Substitutions in a nanobody against a helix-hairpin-helix protein

The surface this nanobody covered combined a lysine-rich loop, a short turn and neighboring helices. It belonged to a helix-hairpin-helix DNA-binding motif class 1 domain-containing protein from unclassified candidate division Zixibacteria, and the sequence may be just one domain of it. All structures and binding outcomes here were computed, not measured.

Target: MSNSQNENRSQDPEFRTSSIHQNPRKKKIDLNSASASELQLLPQIGPALSQRIIDYRKTKGKFQKIEDLMKVSGIGPKTFEKIKDLIIVK

Starting nanobody: EVQLAESGGGLVEPGGSLRLSCAASGRTDNIKLMGWGRQAPGKQRELVATIFSDGDTYYVDSVKGRFTISRDNAKNTVYLQMNSLKPEDTAVYYCNAIRLINSENIEFSWGQGTQVTVSS

Folding the sequences together gives this model.
């Protein structure tokens, strides 16, 4: 029966919405550092295209803007428009 | 965070059909896309089908014409209708969702997976 001074009504819910999300926030997928498996989270980017992205940044240098993704063979404007909200260049 | 619950996997004969379901719950605002990936033994996980919030869909070539992704907006549920199943479709199928958080952040979520076995 012990509940003493803790009845202080600090059960207020605003604190709940903040303290509960331990959910894994993730930055958008960085074209310059993402692994092949991370790149494959992007729709239309399978194992072959993910490896081409990695090969591009190793041989041609880091991406300077997200639109540079379209320089990778096999990635055109339709694919880019679908994934541009999911990617970033750091 | 968004929670994803898959169902509908099982054992079918080649040529058969299955329908997978994935219900999203929890923080479902700003979901950009939902979809399905699969992982066969000894292989990497691959995305299979995606439905975007605007209704557009995408399929990998190996399933085009056989698989159809659809969405029931009222239930926050996506389905994968799999027809003309082949043994090479055998895999654990995972539902996924990407939710946009802000200009720099997104949330990737995967379900626990449901086994599909196509056995001749």
């Amino acid at each position: 029966m012990s509940n003493s001074q803790n009845e202080n009504r600090s059960q207020d819910p605003e604190f709940r919405t903040s303290s509960i999300h331990q959910n894994p926030r993730k930055k958008k997928i960085d074209l310059n550092s993402a692994s092949a498996s991370e790149l494959q989270l992007l729709p239309q980017i399978g194992p072959a295209l993910s490896q081409r992205i990695i090969d591009y940044r190793k041989t041609k240098g880091k991406f300077q803007k997200i639109e540079d993704l379209m320089k990778v063979s096999g990635i055109g404007p339709k694919t880019f428009e679908k994934i541009k909200d999911l990617i970033i260049v750091k | 965070e968004v929670q994803l619950a898959e169902s509908g996997g099982g054992l079918v004969e080649p040529g058969g059909s299955l329908r997978l379901s994935c219900a999203a719950s929890g923080r479902t605002d700003n979901i950009k896309l939902m979809g399905w990936g699969r992982q066969a033994p000894g292989k990497q996980r691959e995305l299979v089908a995606t439905i975007f919030s605007d209704g557009d869909t995408y399929y990998v070539d190996s399933v085009k014409g056989r698989f159809t992704i659809s969405r029931d907006n009222a239930k926050n549920t996506v389905y994968l209708q799999m027809n003309s199943l082949k043994p090479e479709d055998t895999a654990v199928y995972y539902c996924n969702a990407i939710r946009l958080i802000n200009s720099e952040n997104i949330e990737f979520s995967w379900g626990q997976g449901t086994q599909v076995t196509v056995s001749s």

Residues are numbered sequentially along each chain, not by an antibody scheme, and every substitution was in the binder. At the start, the binder's CDR3 loop ran along target K26 to K28, CDR2 met target P43, Q44 and K82, and CDR1 reached target P43 and D85.

In round 1, bearing I101V in CDR3, the binder was predicted to bind with about unchanged strength. The isoleucine had only grazed target R25, and the shorter valine made no lasting contact as the binder repositioned. There was apparently little to lose, and the starting design was kept.

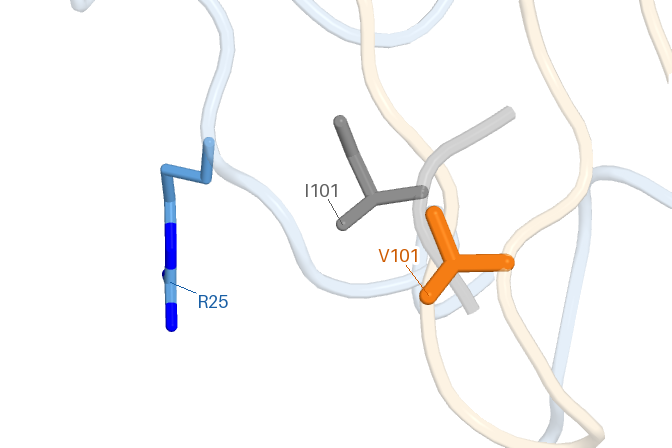
I101V near target R25, with the old side chain gray, the new one orange and target residues blue. The close-ups each come from a single predicted structure, whose polar contacts are dashed; a bond that most other predictions lack is treated as absent in the text.

Round 2 flagged F52T+S103D+E107Q as a predicted affinity loss. In CDR2, F52 had rested against target P43 and K82; in CDR3, S103 had hydrogen-bonded through the backbone to target K28, while E107 had no regular partner. The variant could not be placed reliably, so losing the aromatic ring is only a plausible cause.

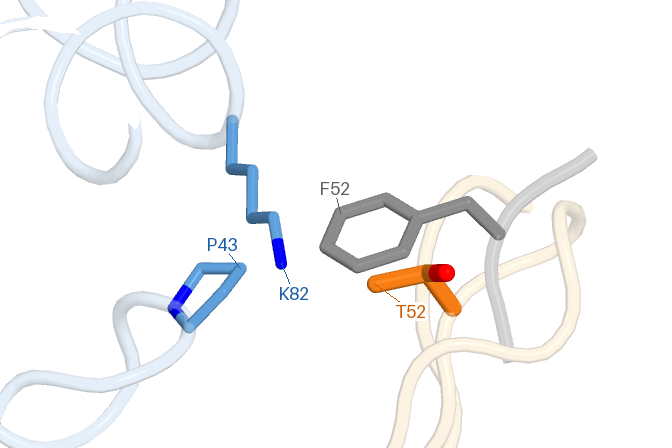
F52T with target P43 and K82.

Against the best design so far, round 3's Y58Q+R99T+N105L lost on predicted affinity. Q58 in CDR2 added contact with target P43 and a hydrogen bond to the backbone of target Q44, and neither residue at 99 engaged the target. L105 lay against target K27, where N105 had touched K26. These contacts do not explain the loss.

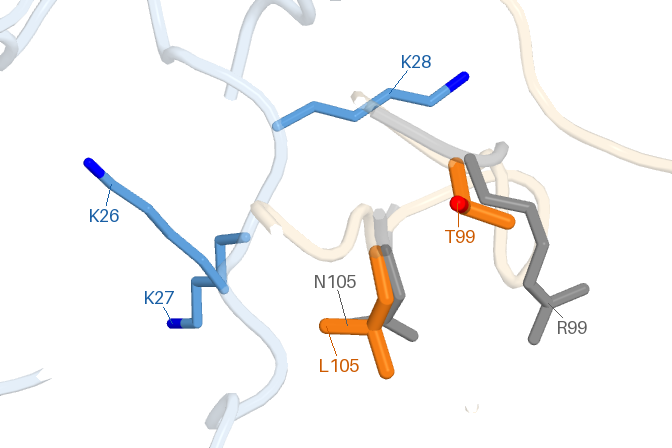
N105L and R99T with target K26, K27 and K28, the old binder overlaid on the new pose.

With N105D alone in round 4, the binder was expected to bind more strongly. Aspartate exchanged the asparagine's contact with target K26 for a salt bridge to K27. The side chains are nearly the same size, so a negative charge facing this basic loop was the likely benefit. This became the best design so far.

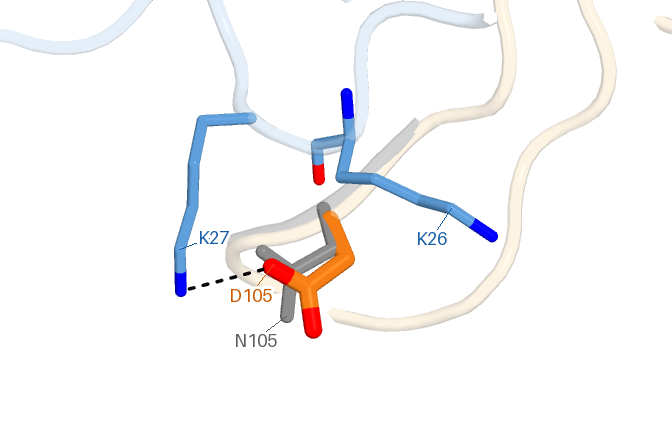
N105D with target K26 and K27, the old binder overlaid on the new pose.

Round 5's T50S+Y58H+D105T was flagged for lower predicted affinity. S50 in CDR2 lost a faint touch on target P43, and H58 still met target Q44. T105 gave up the salt bridge to target K27 and leaned on R25. New packing by binder I106, E107 and F108 evidently did not compensate, consistent with the charge at 105 being useful.

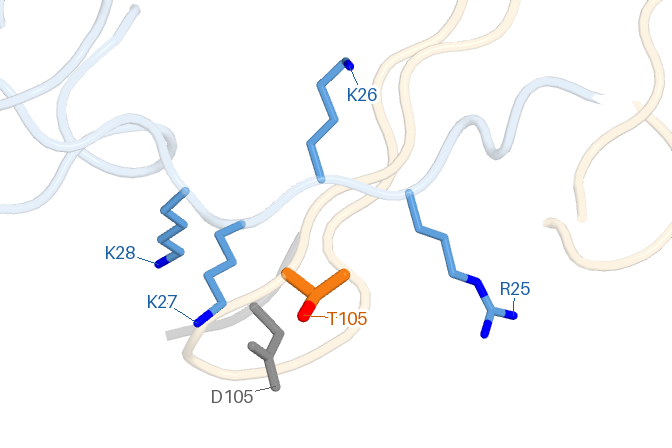
D105T with target R25, K26, K27 and K28.

In round 6, D54S+S103K+E104I fell behind the best design so far in predicted affinity. S54 in CDR2 lost the salt bridge to target K82, and binder D56 stopped packing against that lysine, though binder K32 gained packing with target D85. K103 and I104 preserved the backbone hydrogen bonds to target K28. The weaker hold on K82 was a reasonable suspect.

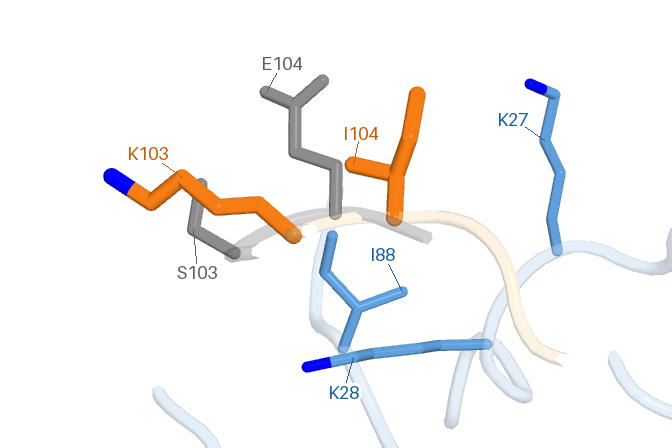
E104I and S103K with target K27, K28 and I88.

Carrying L100G in CDR3, the round 7 binder was predicted to bind less strongly. Leucine had lain against target D85, and glycine made no dependable contact. Removing the side chain probably cost buried surface and may also have loosened the loop.

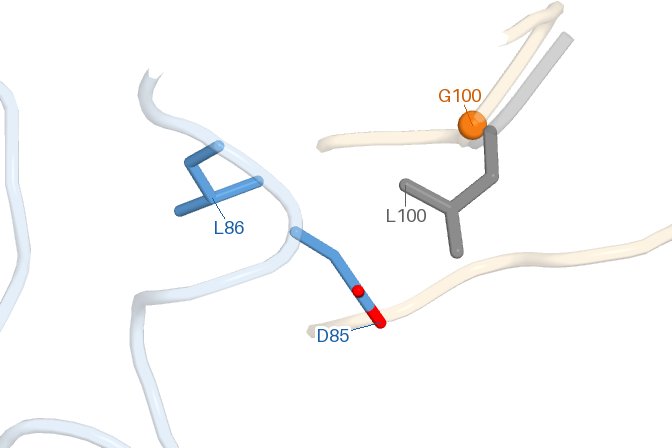
L100G with target D85 and L86.

Round 8 flagged K32Y+L100I+F108L as a predicted affinity gain. In CDR1, Y32 replaced a salt bridge to target D85 with a hydrogen bond to the backbone of K82 and packing against K82 and L86. Binder residue 100 moved from target D85 to L86. L108 in CDR3 kept contact with target L41, added K26 and switched its backbone pairing from R25 to P24, which binder E107 now touched too. Better burial of hydrophobic L86 may have helped, though no substitution was tested alone. All three were carried forward.

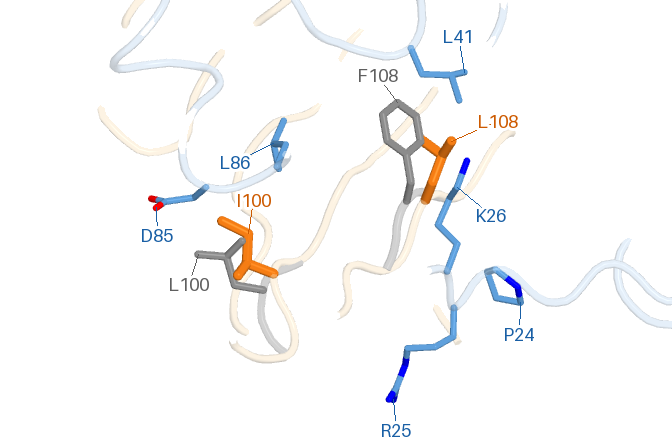
F108L and L100I with target P24, R25, K26, L41, D85 and L86.

Against this new best design, Y58H+D105Y+L108Y lost heavily on predicted affinity in round 9. H58 stayed beside target Q44, Y105 spread across target R25 to K27, and Y108 hydrogen-bonded to the backbone of target L41 but left K26. The binder shifted, and neither residue 105 nor binder E104 retained its salt bridge to target K27. The added aromatic surface seemed a poor exchange for charge pairing.

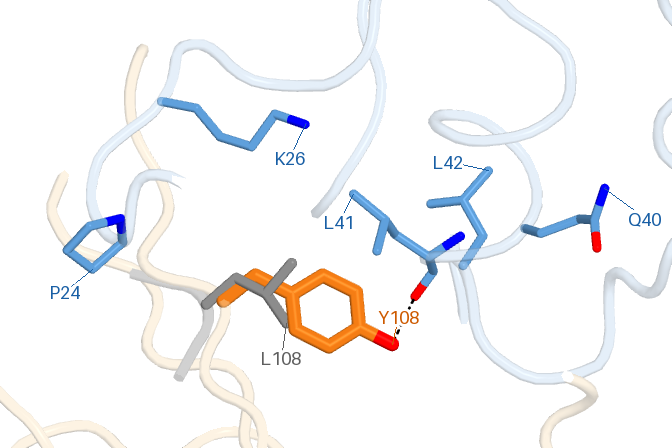
L108Y with target P24, K26, Q40, L41 and L42.

Bearing T50A+Y58V+E104R in round 10, the binder was modelled as binding far less strongly. A50 lost its light contact with target P43, and V58 still reached target Q44. R104 kept the backbone pairing with target K28 but put a positive charge beside K27, its former salt-bridge partner, suggesting repulsion. Binder I100 also left target L86, while Y32 gained contact with target D85.

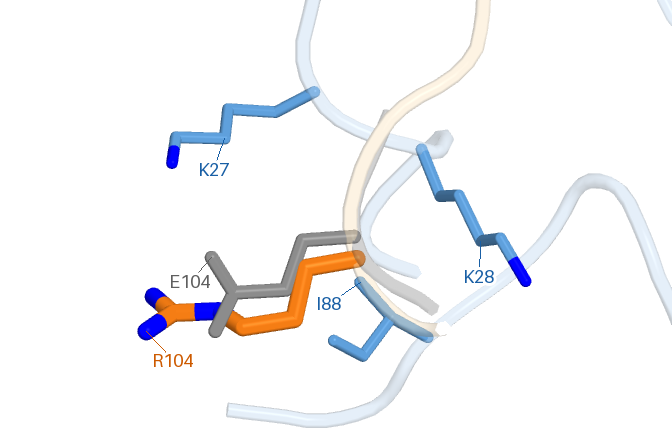
E104R with target K27, K28 and I88.

Round 11's Y58T+S103A+E107R was flagged for a large predicted affinity loss. The original residues had contacted target Q44, K28 and P24, respectively. Arginine at 107 might have been unwelcome near the basic loop, but without a trustworthy placement the cause remained open.

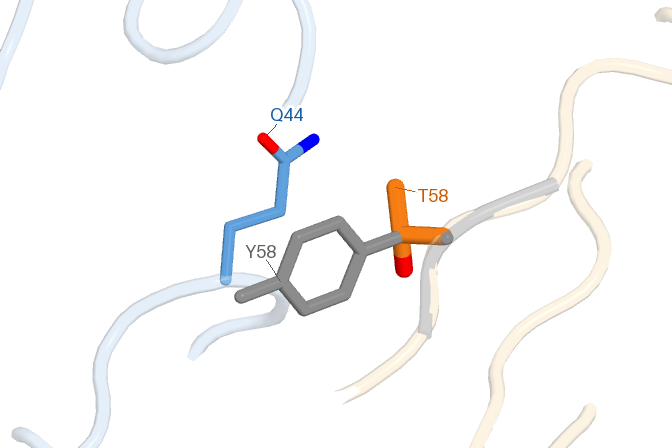
Y58T with target Q44, the variant overlaid on the earlier design's pose.

In round 12, E104L roughly tied with the best design so far on predicted affinity and was not adopted. Leucine lost the salt bridge to target K27 but retained the backbone pairing with K28. That bridge therefore looked dispensable, perhaps because binder D105 already served the same lysine.

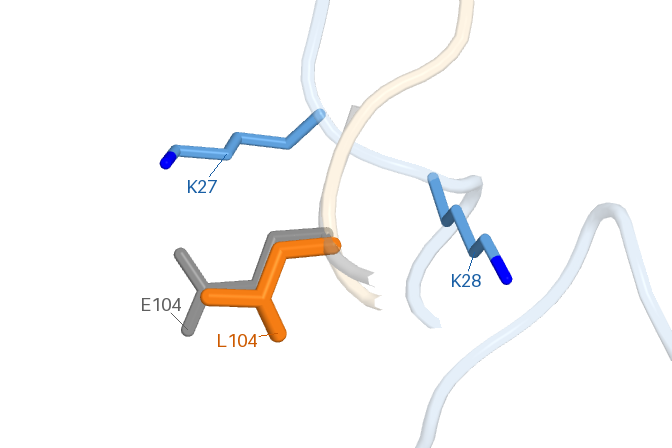
E104L with target K27 and K28.

With I101Y in round 13, the binder was expected to bind much less strongly. Tyrosine kept the isoleucine's contact with target R25 and added a hydrogen bond to it, but the binder moved. The contacts alone do not account for the drop; since valine had been tolerated, the ring may have been too bulky.

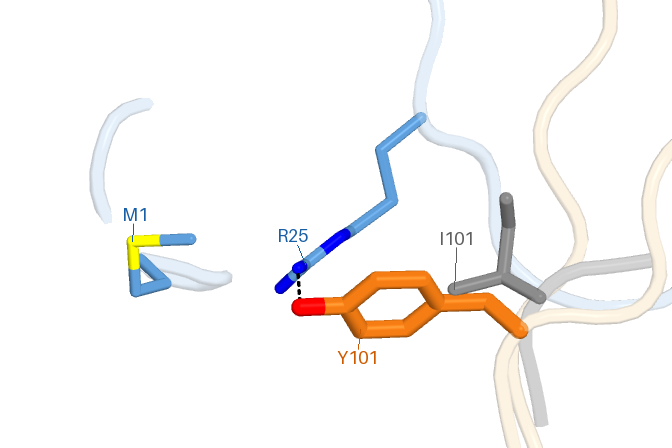
I101Y with target M1 and R25.

Round 14 flagged F52I+Y58W+I106V as a steep predicted affinity loss, with no credible placement on the target. F52 had covered target P43 and K82, Y58 had met target Q44, and I106 in CDR3 had paired with the backbone of target K26 while lying against K26 and K28. As in round 2, replacing F52 coincided with an unresolved complex, though other substitutions accompanied it both times.

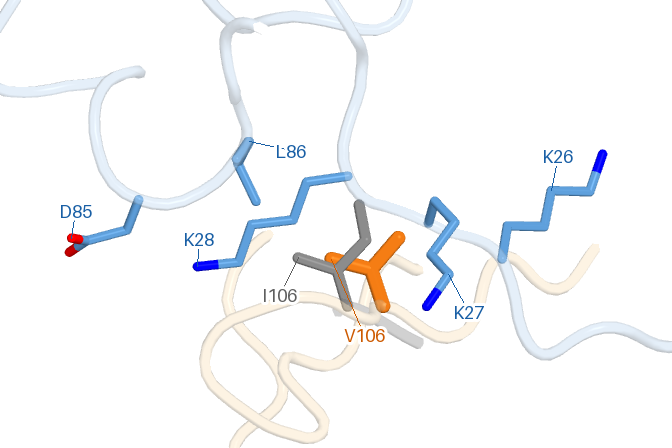
I106V with target K26, K27, K28, D85 and L86.

Against the best design so far, round 15's Y58W+N102S+S103K won on predicted affinity. W58 maintained contact with target Q44. In CDR3, S102 formed a backbone hydrogen bond to target K28, which asparagine had only brushed, and K103 kept its own. As the binder resettled, its R45 and G111 hydrogen-bonded to target Q22, its I106 reached target K27, and its E104 lost the salt bridge there. Y58W and S103K had each appeared in losing combinations, but that did not isolate N102S as the cause. All three were retained.

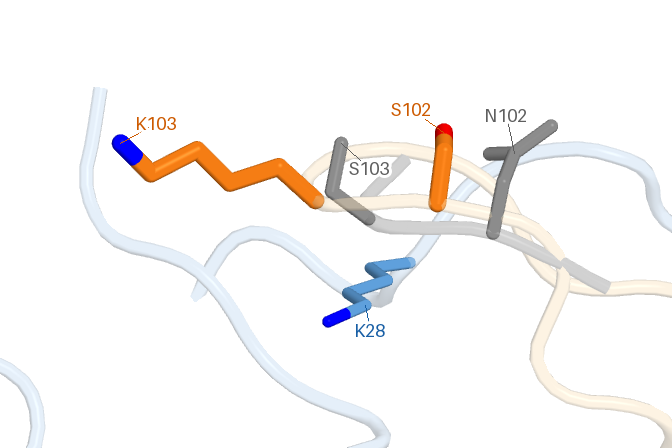
S103K and N102S with target K28.

Bearing E104Y in round 16, the binder was predicted to bind less strongly. Tyrosine preserved the backbone pairing with target K28 and reached I88, but binder S102 lost its hydrogen bond to K28. Given that leucine had been tolerated, the larger ring may have disturbed the neighboring backbone.

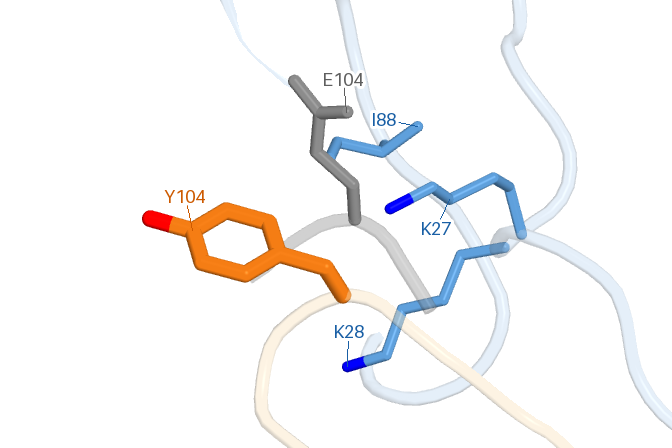
E104Y with target K27, K28 and I88.

In round 17, D54N+I100F+S102R was flagged for reduced predicted affinity. N54 gave up the salt bridge to target K82, F100 kept contact with target D85 and L86, and R102 let go of target K28. The binder shifted, losing K103's hydrogen bond to target K28 and D105's salt bridge to target K27, while E104's backbone pairing gave way to a different hydrogen bond with K28. Binder I106 gained contact with target L86, but the lost polar contacts probably mattered more.

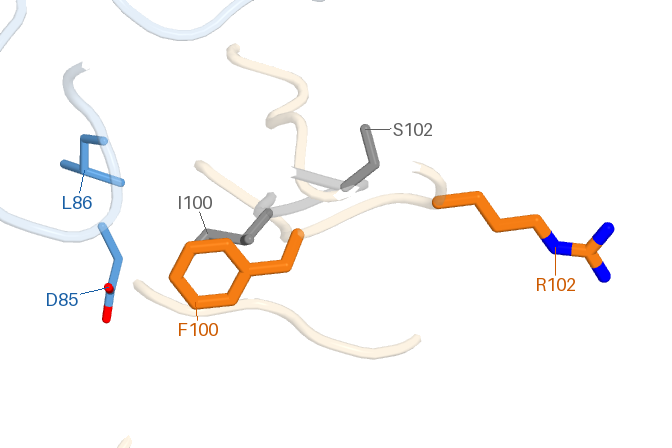
I100F and S102R with target D85 and L86.

The best design overall came from round 15 and carried K32Y+Y58W+L100I+N102S+S103K+N105D+F108L. Its interface was modelled with confidence, and it was predicted to bind far more strongly than the starting nanobody.

Final nanobody: EVQLAESGGGLVEPGGSLRLSCAASGRTDNIYLMGWGRQAPGKQRELVATIFSDGDTWYVDSVKGRFTISRDNAKNTVYLQMNSLKPEDTAVYYCNAIRIISKEDIELSWGQGTQVTVSS

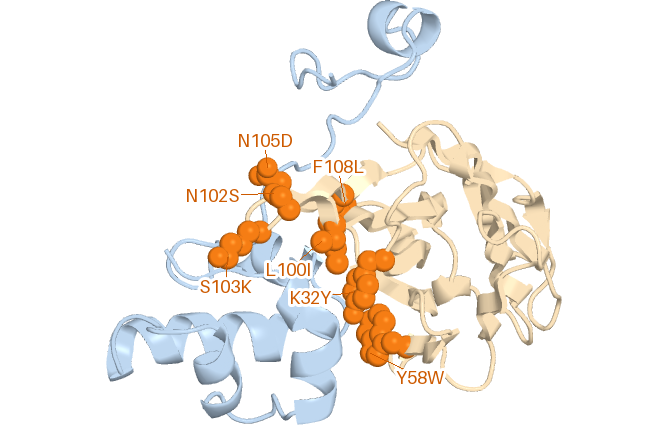
The whole final complex, with the target pale blue, the binder pale orange and side chains that differ from the start as orange spheres.

Overall, the predictions favored a CDR3 that paired its backbone with target R25, K26 and K28 through binder residues 108, 106 and 104, with an aspartate at 105 facing target K27. On the helices, they favored hydrophobic cover for target L86 from binder Y32, I98 and I100, and for target L41 from L108. In CDR2, they favored keeping F52 against target P43 and K82, acidic D54 and D56 beside K82, and a large aromatic residue at 58 against target Q44, although this evidence came from combined substitutions or unchanged contacts.

The clearest things to avoid, each tested alone, were glycine at binder position 100 and tyrosine at 101 or 104. Less certainly, the predictions disfavored arginine at 104 and loss of the negative charge at 54 or 105. Extra contacts were no guarantee of stronger predicted binding, especially when they came at the expense of backbone hydrogen bonds or charge pairing with the target's lysines.